User: The target is a DUF393 domain-containing protein from Spartinivicinus.

Target sequence: MDKIIIYYDAVCPSCQRDQQWFNHVIDKNKIEWCDINENKEALLKAGINPKEALTSLHIQLADGAIVNDIDAYIALLKLSPWLRVIAWVMNFKMIKHYLHIIYQKSVHERLKKSNRLP

Starting nanobody, numbered sequentially: QVQLVESGGGLVQAGDSLRLSCAASGRTFSIAAMAWFRQAPGKEREFVAAIRLDNLIKYYADSVRGRFTISKDNAKNTVNLRMNSLKSEDTAIYYCAAIESSDPDEIKRVDAMNYWGQGTQVTVSS

Co-folded model of the target and the binder:
Amino acid sequence: MDKIIIYYDAVCPSCQRDQQWFNHVIDKNKIEWCDINENKEALLKAGINPKEALTSLHIQLADGAIVNDIDAYIALLKLSPWLRVIAWVMNFKMIKHYLHIIYQKSVHERLKKSNRLP
Amino acid sequence: QVQLVESGGGLVQAGDSLRLSCAASGRTFSIAAMAWFRQAPGKEREFVAAIRLDNLIKYYADSVRGRFTISKDNAKNTVNLRMNSLKSEDTAIYYCAAIESSDPDEIKRVDAMNYWGQGTQVTVSS
Repeated sequence: MDKIIIYYDAVCPSCQRDQQWFNHVIDKNKIEWCDINENKEALLKAGINPKEALTSLHIQLADGAIVNDIDAYIALLKLSPWLRVIAWVMNFKMIKHYLHIIYQKSVHERLKKSNRLP
Repeated sequence: QVQLVESGGGLVQAGDSLRLSCAASGRTFSIAAMAWFRQAPGKEREFVAAIRLDNLIKYYADSVRGRFTISKDNAKNTVNLRMNSLKSEDTAIYYCAAIESSDPDEIKRVDAMNYWGQGTQVTVSS
């Protein structure tokens, strides 16, 4: 059974909170978490640049496709019947654009505070 | 139908490093992941580390995270466990195991393993 693989930063506290939240709202049997700090070889095999994995969420769909940034969050929210409406709203071009800007600024500040800017 | 052969165990001092190897032979195309478990005297067998053979994703028990590294040799069905900064509580019989499922919850479970090696003793003296 192929699961969606979520490449996340396990040392980042906000990423840990996101993981805990997703584990509560999405069927854990549909997802597999992969810590990017311990799995650089797996990232390279998947075609993911380890530096880019620090700056945006990357997921590998069951068909092997790689999705990142806001599109990754949208794909994960679609796995829940209750949250698919939120995913649909987030998929509007203007909303996605603003979410992307906010997301990238948030990631930059977290990496700056932890001295892990690429 | 799958045979697992461990090597590399022994006696070491606290703080030392040790490398375990496990070679799989036989009908190895059915194996989705390989793992290391350990059993200390008087305790239940516990998960140490695992690696999925298709995508090389690695899993570690919290007690060994940052100290142990699991890896796979090229395209062969041989996995290594490099154990650094060994502590006396790491003393145990280390077992290589293999499973045909790639489910991360099953990969960490003793009762889900399809094949087991004979085990190799690792003793860490203070």

Expert: All structures and outcomes here are computed predictions, not experimental measurements.

User: How does the nanobody with N55→V and K58→R bind compared with the starting baseline?

Expert: Far more weakly, by prediction. In the binder's CDR2, N55 grazes target I5, A42 and K45, and K58 makes a backbone hydrogen bond to target N39. The variant has no reliable placement, so its contacts are unknown and neither change can be singled out.

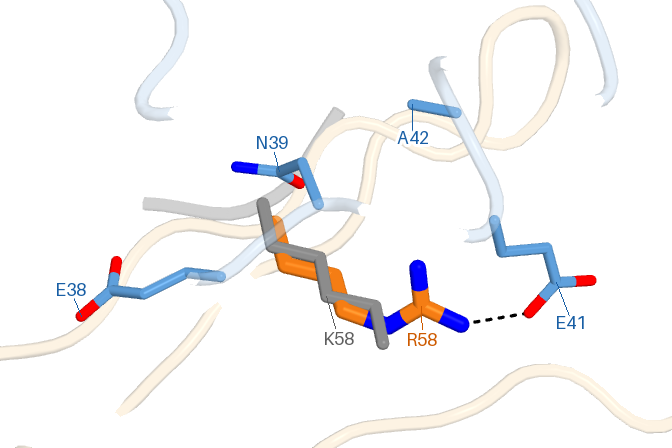
K58→R near target E38, N39, E41 and A42, with the old side chain gray, the new one orange and target residues blue. Only one of the repeated predictions is pictured each time, with dashes for its possible hydrogen bonds; only those that persist from model to model count as bonds in the text.

User: Which way, if any, do R52→F and I57→N move binding?

Expert: Sharply downward in the model, with no settled pose. In CDR2, R52 forms a salt bridge with target E32, while I57 rests against target strand residues I5 and C34. Losing the charge or putting a polar group on that hydrophobic patch could each be costly.

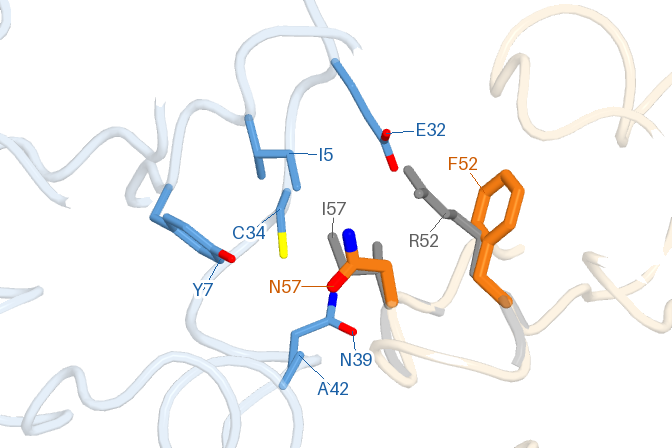
R52→F and I57→N overlaid on the baseline pose, near target I5, E32 and C34.

User: Are I57→L, E100→D and P104→S deleterious together?

Expert: Yes, predicted binding falls and the pose becomes uncertain. Leucine keeps position 57 hydrophobic but branches differently. In CDR3, E100 has no lasting contact, while serine replaces a proline ring lying against target K3 and E32. Their effects cannot be separated.

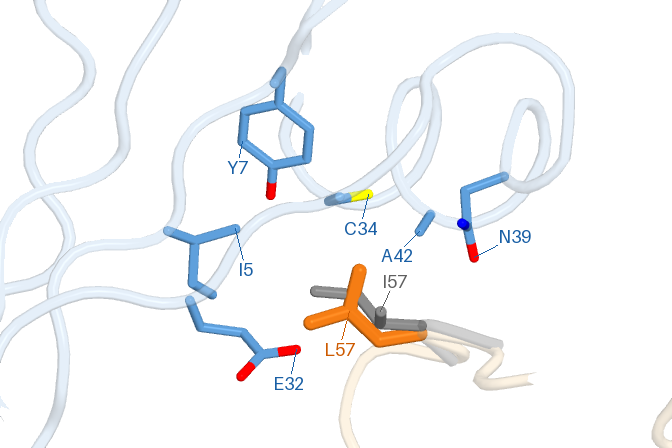
I57→L near target I5 and C34.

User: Tighter or looser after D54→Y?

Expert: Looser, the model predicts. D54 in CDR2 only brushes target K45, and the tyrosine variant has no dependable pose. A weak charge attraction may be lost, but so slight a contact explains little.

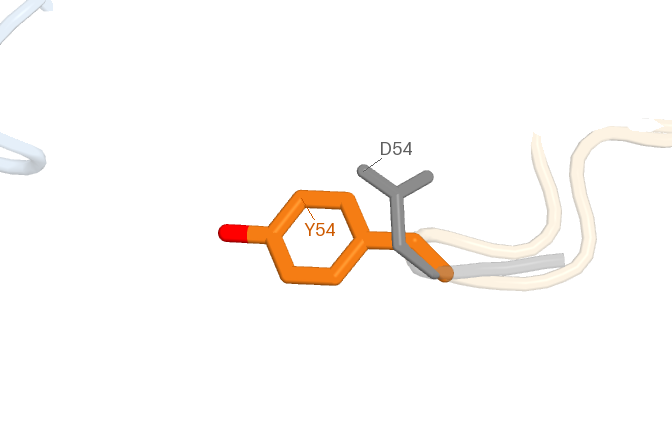
D54→Y, with no target residue close enough to draw.

User: How does a design with I57→R and P104→W compare with the baseline?

Expert: It is predicted to bind much more weakly, with no clear placement. Arginine brings charge to the patch at target I5 and C34, and tryptophan adds bulk where proline meets target K3 and E32. Either might disrupt the fit.

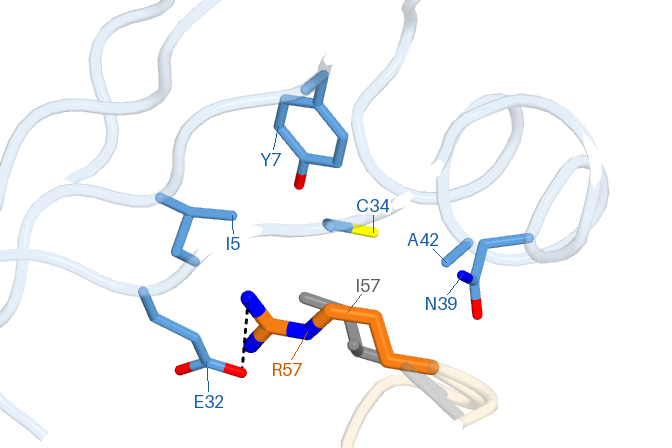
I57→R near target I5 and C34.

User: Where do R52→K, I57→Y and D105→Y take binding?

Expert: Steeply downward in the prediction, leaving the pose unresolved. Lysine keeps the charge facing target E32 but offers fewer hydrogen bonds, and tyrosine may crowd target I5 and C34. D105 in CDR3 only skims target N29 to begin with.

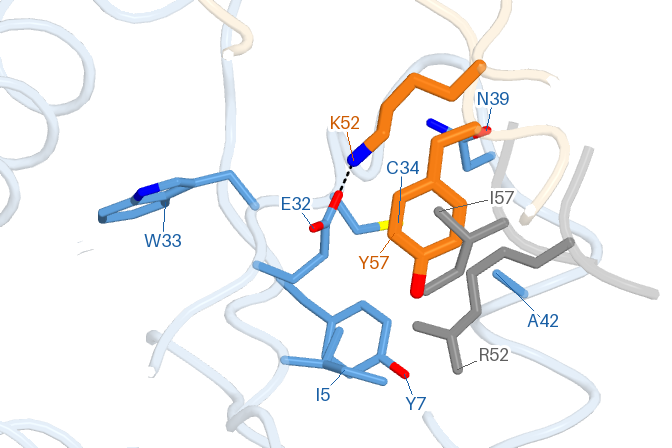
I57→Y and R52→K near target I5, E32 and C34.

User: Is combining R52→H, L56→Y and P104→Y deleterious?

Expert: Yes, severely in the model, and no convincing pose emerges. Histidine is short and mostly uncharged, probably a poor partner for target E32. The tyrosines add bulk where CDR2's L56 leans on target helix residues E41 and K45, and where P104 meets target K3 and E32.

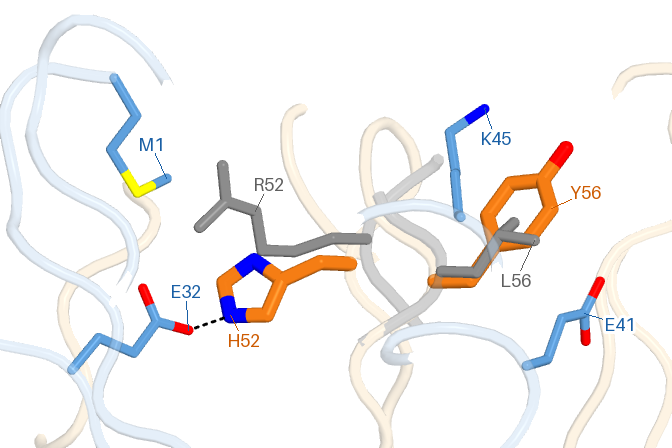
L56→Y and R52→H near target M1, E32, E41 and K45.

User: Do D54→L and Y59→F make binding tighter or looser?

Expert: Much looser, as computed, without a trustworthy pose. Leucine removes the charge near target K45, and phenylalanine lacks the hydroxyl with which CDR2's Y59 can hydrogen bond to target E32. Whether either loss matters is unclear from this pair.

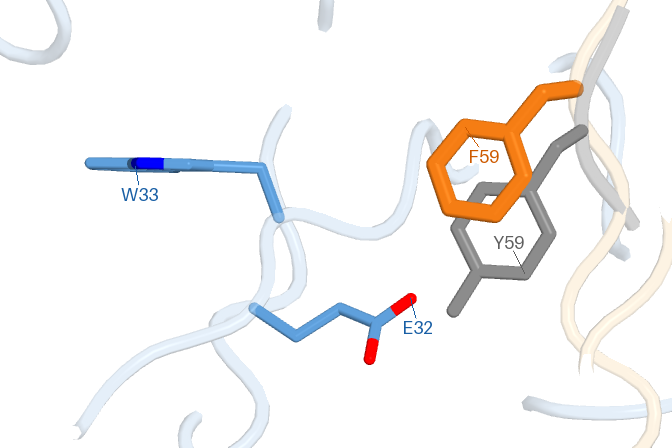
Y59→F near target E32 and W33.

User: How does the K58→V and Y59→T design bind relative to the baseline?

Expert: More tightly, by prediction, so it becomes the baseline. V58 keeps the bond to target N39, which uses the backbone and needs no lysine. T59 has no steady contact, so the hydrogen bond to target E32 is dispensable here. No new contact at either position explains the gain.

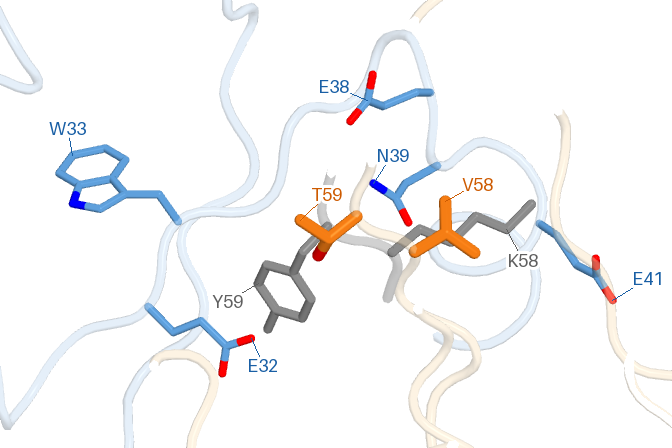
K58→V and Y59→T near target E32, W33, E38 and N39.

User: In what direction do D54→F, T59→W and S102→D move binding?

Expert: Upward in the model, and all three join the baseline. F54 grazes target K45 as aspartate does, W59 gains a faint touch on target E32, and CDR3 position 102 has no steady contact before or after. These small differences do not reveal which change helps.

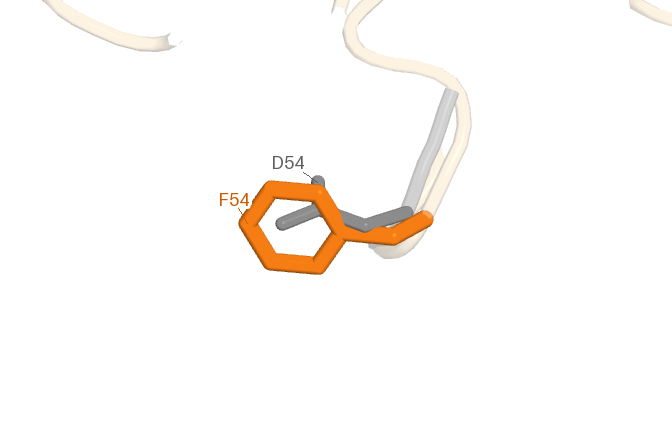
D54→F, with no target residue near enough to show.

User: Is P104→A deleterious?

Expert: No, it is predicted to be advantageous, and it carries forward. The baseline's proline sits against target E32, whereas alanine only brushes it. Less contact hardly explains a gain, though a smaller, less constrained residue may let CDR3 settle better.

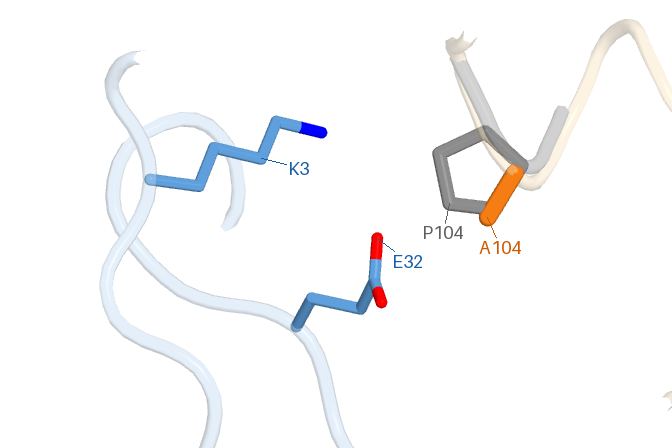
P104→A near target K3 and E32.

User: Tighter or looser with F54→D, L56→I and V58→T?

Expert: Far looser in the prediction, with no firm placement. The baseline's F54 now rests on target M1, a hydrophobic contact that aspartate would suit poorly. Isoleucine reshapes the side chain against target E41 and K45, and threonine adds polarity by target N39. Any could contribute.

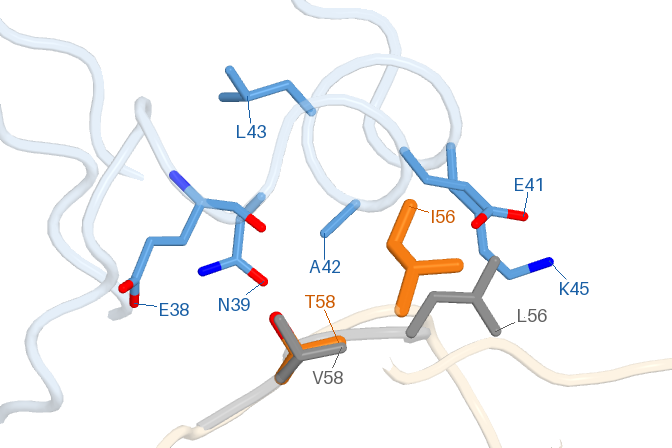
L56→I and V58→T overlaid on the baseline pose, near target N39, E41 and K45.

User: How does L56→N alone compare with the baseline?

Expert: Its predicted binding is far weaker, and its pose is uncertain. Although target E41 and K45 have charged tips, their stems are hydrocarbon. Leucine probably nestles against those stems in a way that polar asparagine cannot.

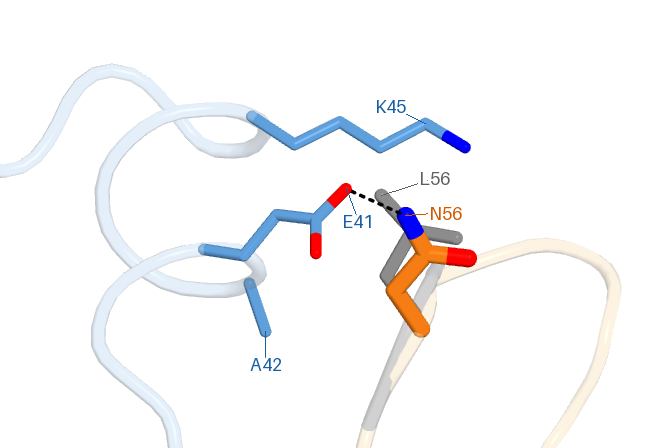
L56→N near target E41, A42 and K45.

User: Which way does R52→K move binding on its own?

Expert: A long way down, the model predicts. The baseline's R52 both pairs with target E32 and lies against target M1. Lysine keeps the salt bridge but loses the M1 contact, suggesting that arginine's reach and flat tip matter beyond its charge.

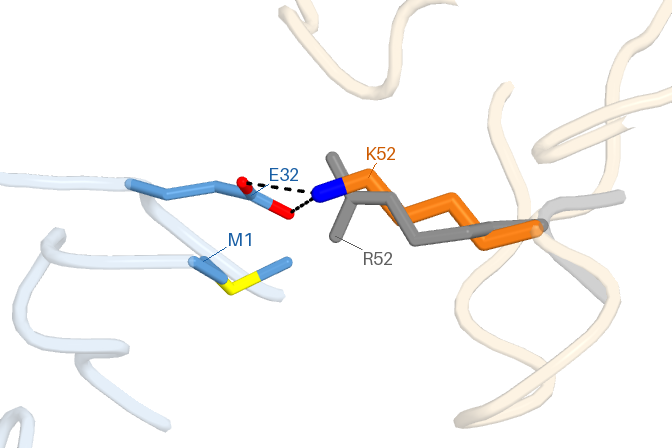
R52→K near target M1 and E32.

User: Are F54→Y, N55→P and I57→V deleterious?

Expert: Yes, strongly so by prediction, with no reliable pose. Tyrosine adds a hydroxyl to the ring on target M1, proline constrains the CDR2 backbone, and valine offers target I5 and C34 one carbon fewer. The cause cannot be narrowed to one.

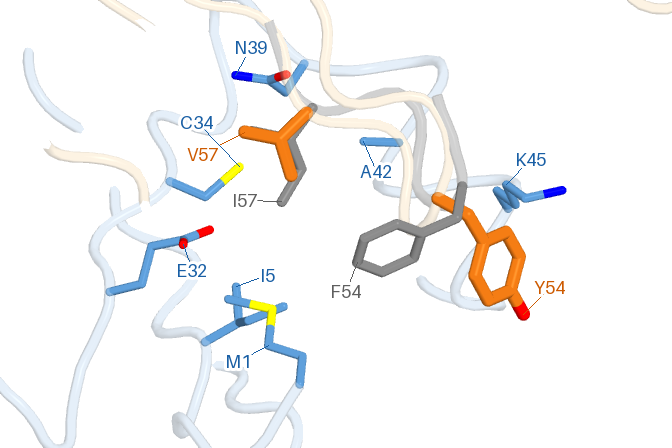
I57→V and F54→Y overlaid on the baseline pose, near target M1, I5 and C34.

User: Is binding tighter or looser after R52→K, N55→E and I57→F?

Expert: Much looser in the model, and the placement is unclear. R52→K is already costly alone, so this says little about a charge at the lightly touching position 55 or a ring against target I5 and C34.

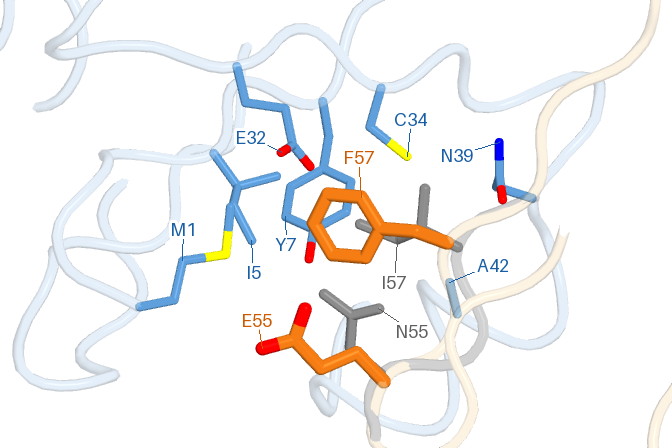
I57→F and N55→E overlaid on the baseline pose, near target I5, C34 and A42.

User: How does the V58→N design bind next to the baseline?

Expert: Far more weakly, as modelled. The backbone hydrogen bond to target N39 survives, so the contacts do not explain the drop. Valine may hold this stretch of CDR2 in a more suitable shape than asparagine does.

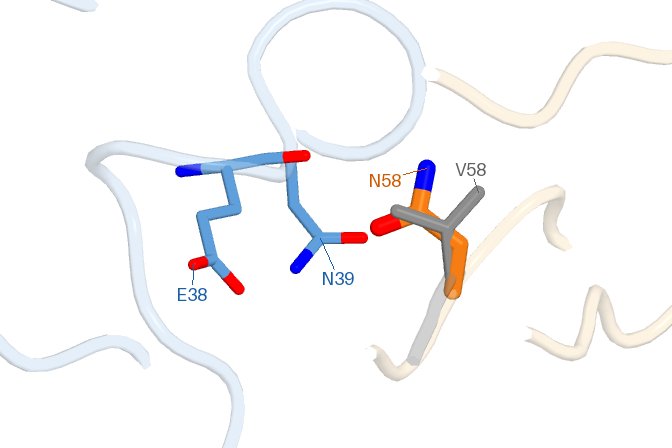
V58→N near target E38 and N39.

User: In what direction do L56→V, V58→F and A104→P move binding?

Expert: Sharply downward in the prediction, with no settled pose. Valine shortens the reach toward target E41 and K45, phenylalanine adds bulk by target N39, and proline undoes a favorable change near target E32. Their separate shares are unknown.

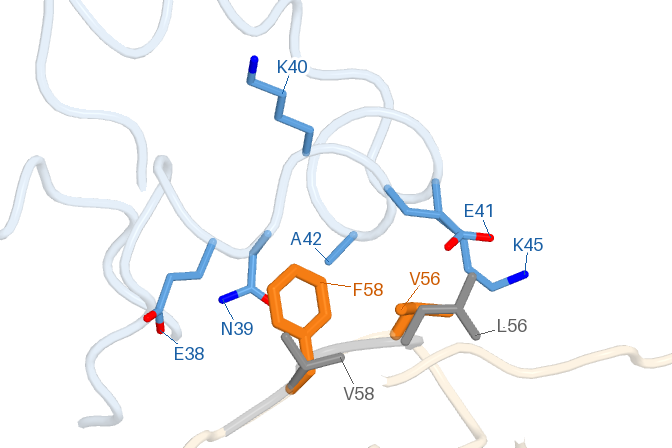
L56→V and V58→F overlaid on the baseline pose, near target N39, E41 and K45.

User: Which design is best overall?

Expert: The one carrying D54→F, K58→V, Y59→W, S102→D and P104→A. It is predicted to bind far better than the start, with moderate confidence in its interface.

Final sequence: QVQLVESGGGLVQAGDSLRLSCAASGRTFSIAAMAWFRQAPGKEREFVAAIRLFNLIVWYADSVRGRFTISKDNAKNTVNLRMNSLKSEDTAIYYCAAIESDDADEIKRVDAMNYWGQGTQVTVSS

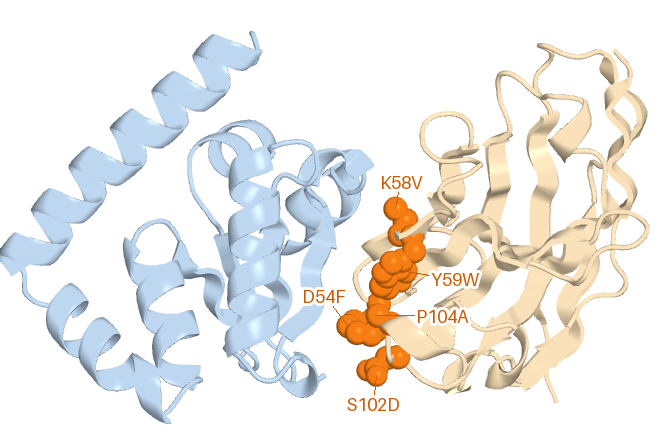
The final complex, with the target pale blue, the binder pale orange and side chains that differ from the start as orange spheres.

User: What does this target want from a binder?

Expert: The predictions favor an interface led by CDR2. Single changes support arginine over lysine at 52, meeting target E32 and M1, and hydrophobic residues over asparagine at two sites: L56 against target E41 and K45, and V58, whose backbone bonds to target N39. In CDR3, they favor alanine over proline at 104.

The binder's I57 covers target I5 and C34. Every design replacing it fares worse, though always with other changes present. F54 rests on target M1, but its benefit, like that of W59 and D102, is not isolated.

Framework Y60 and R65 meet target E38, the arginine through a salt bridge, and CDR3's D103 pairs with target K3. These three are never varied, so their importance is inferred from contacts alone.

Overall, the predictions favor keeping these charge pairs and hydrophobic contacts, avoiding asparagine at 56 or 58, and treating even a conservative swap at 52 with caution.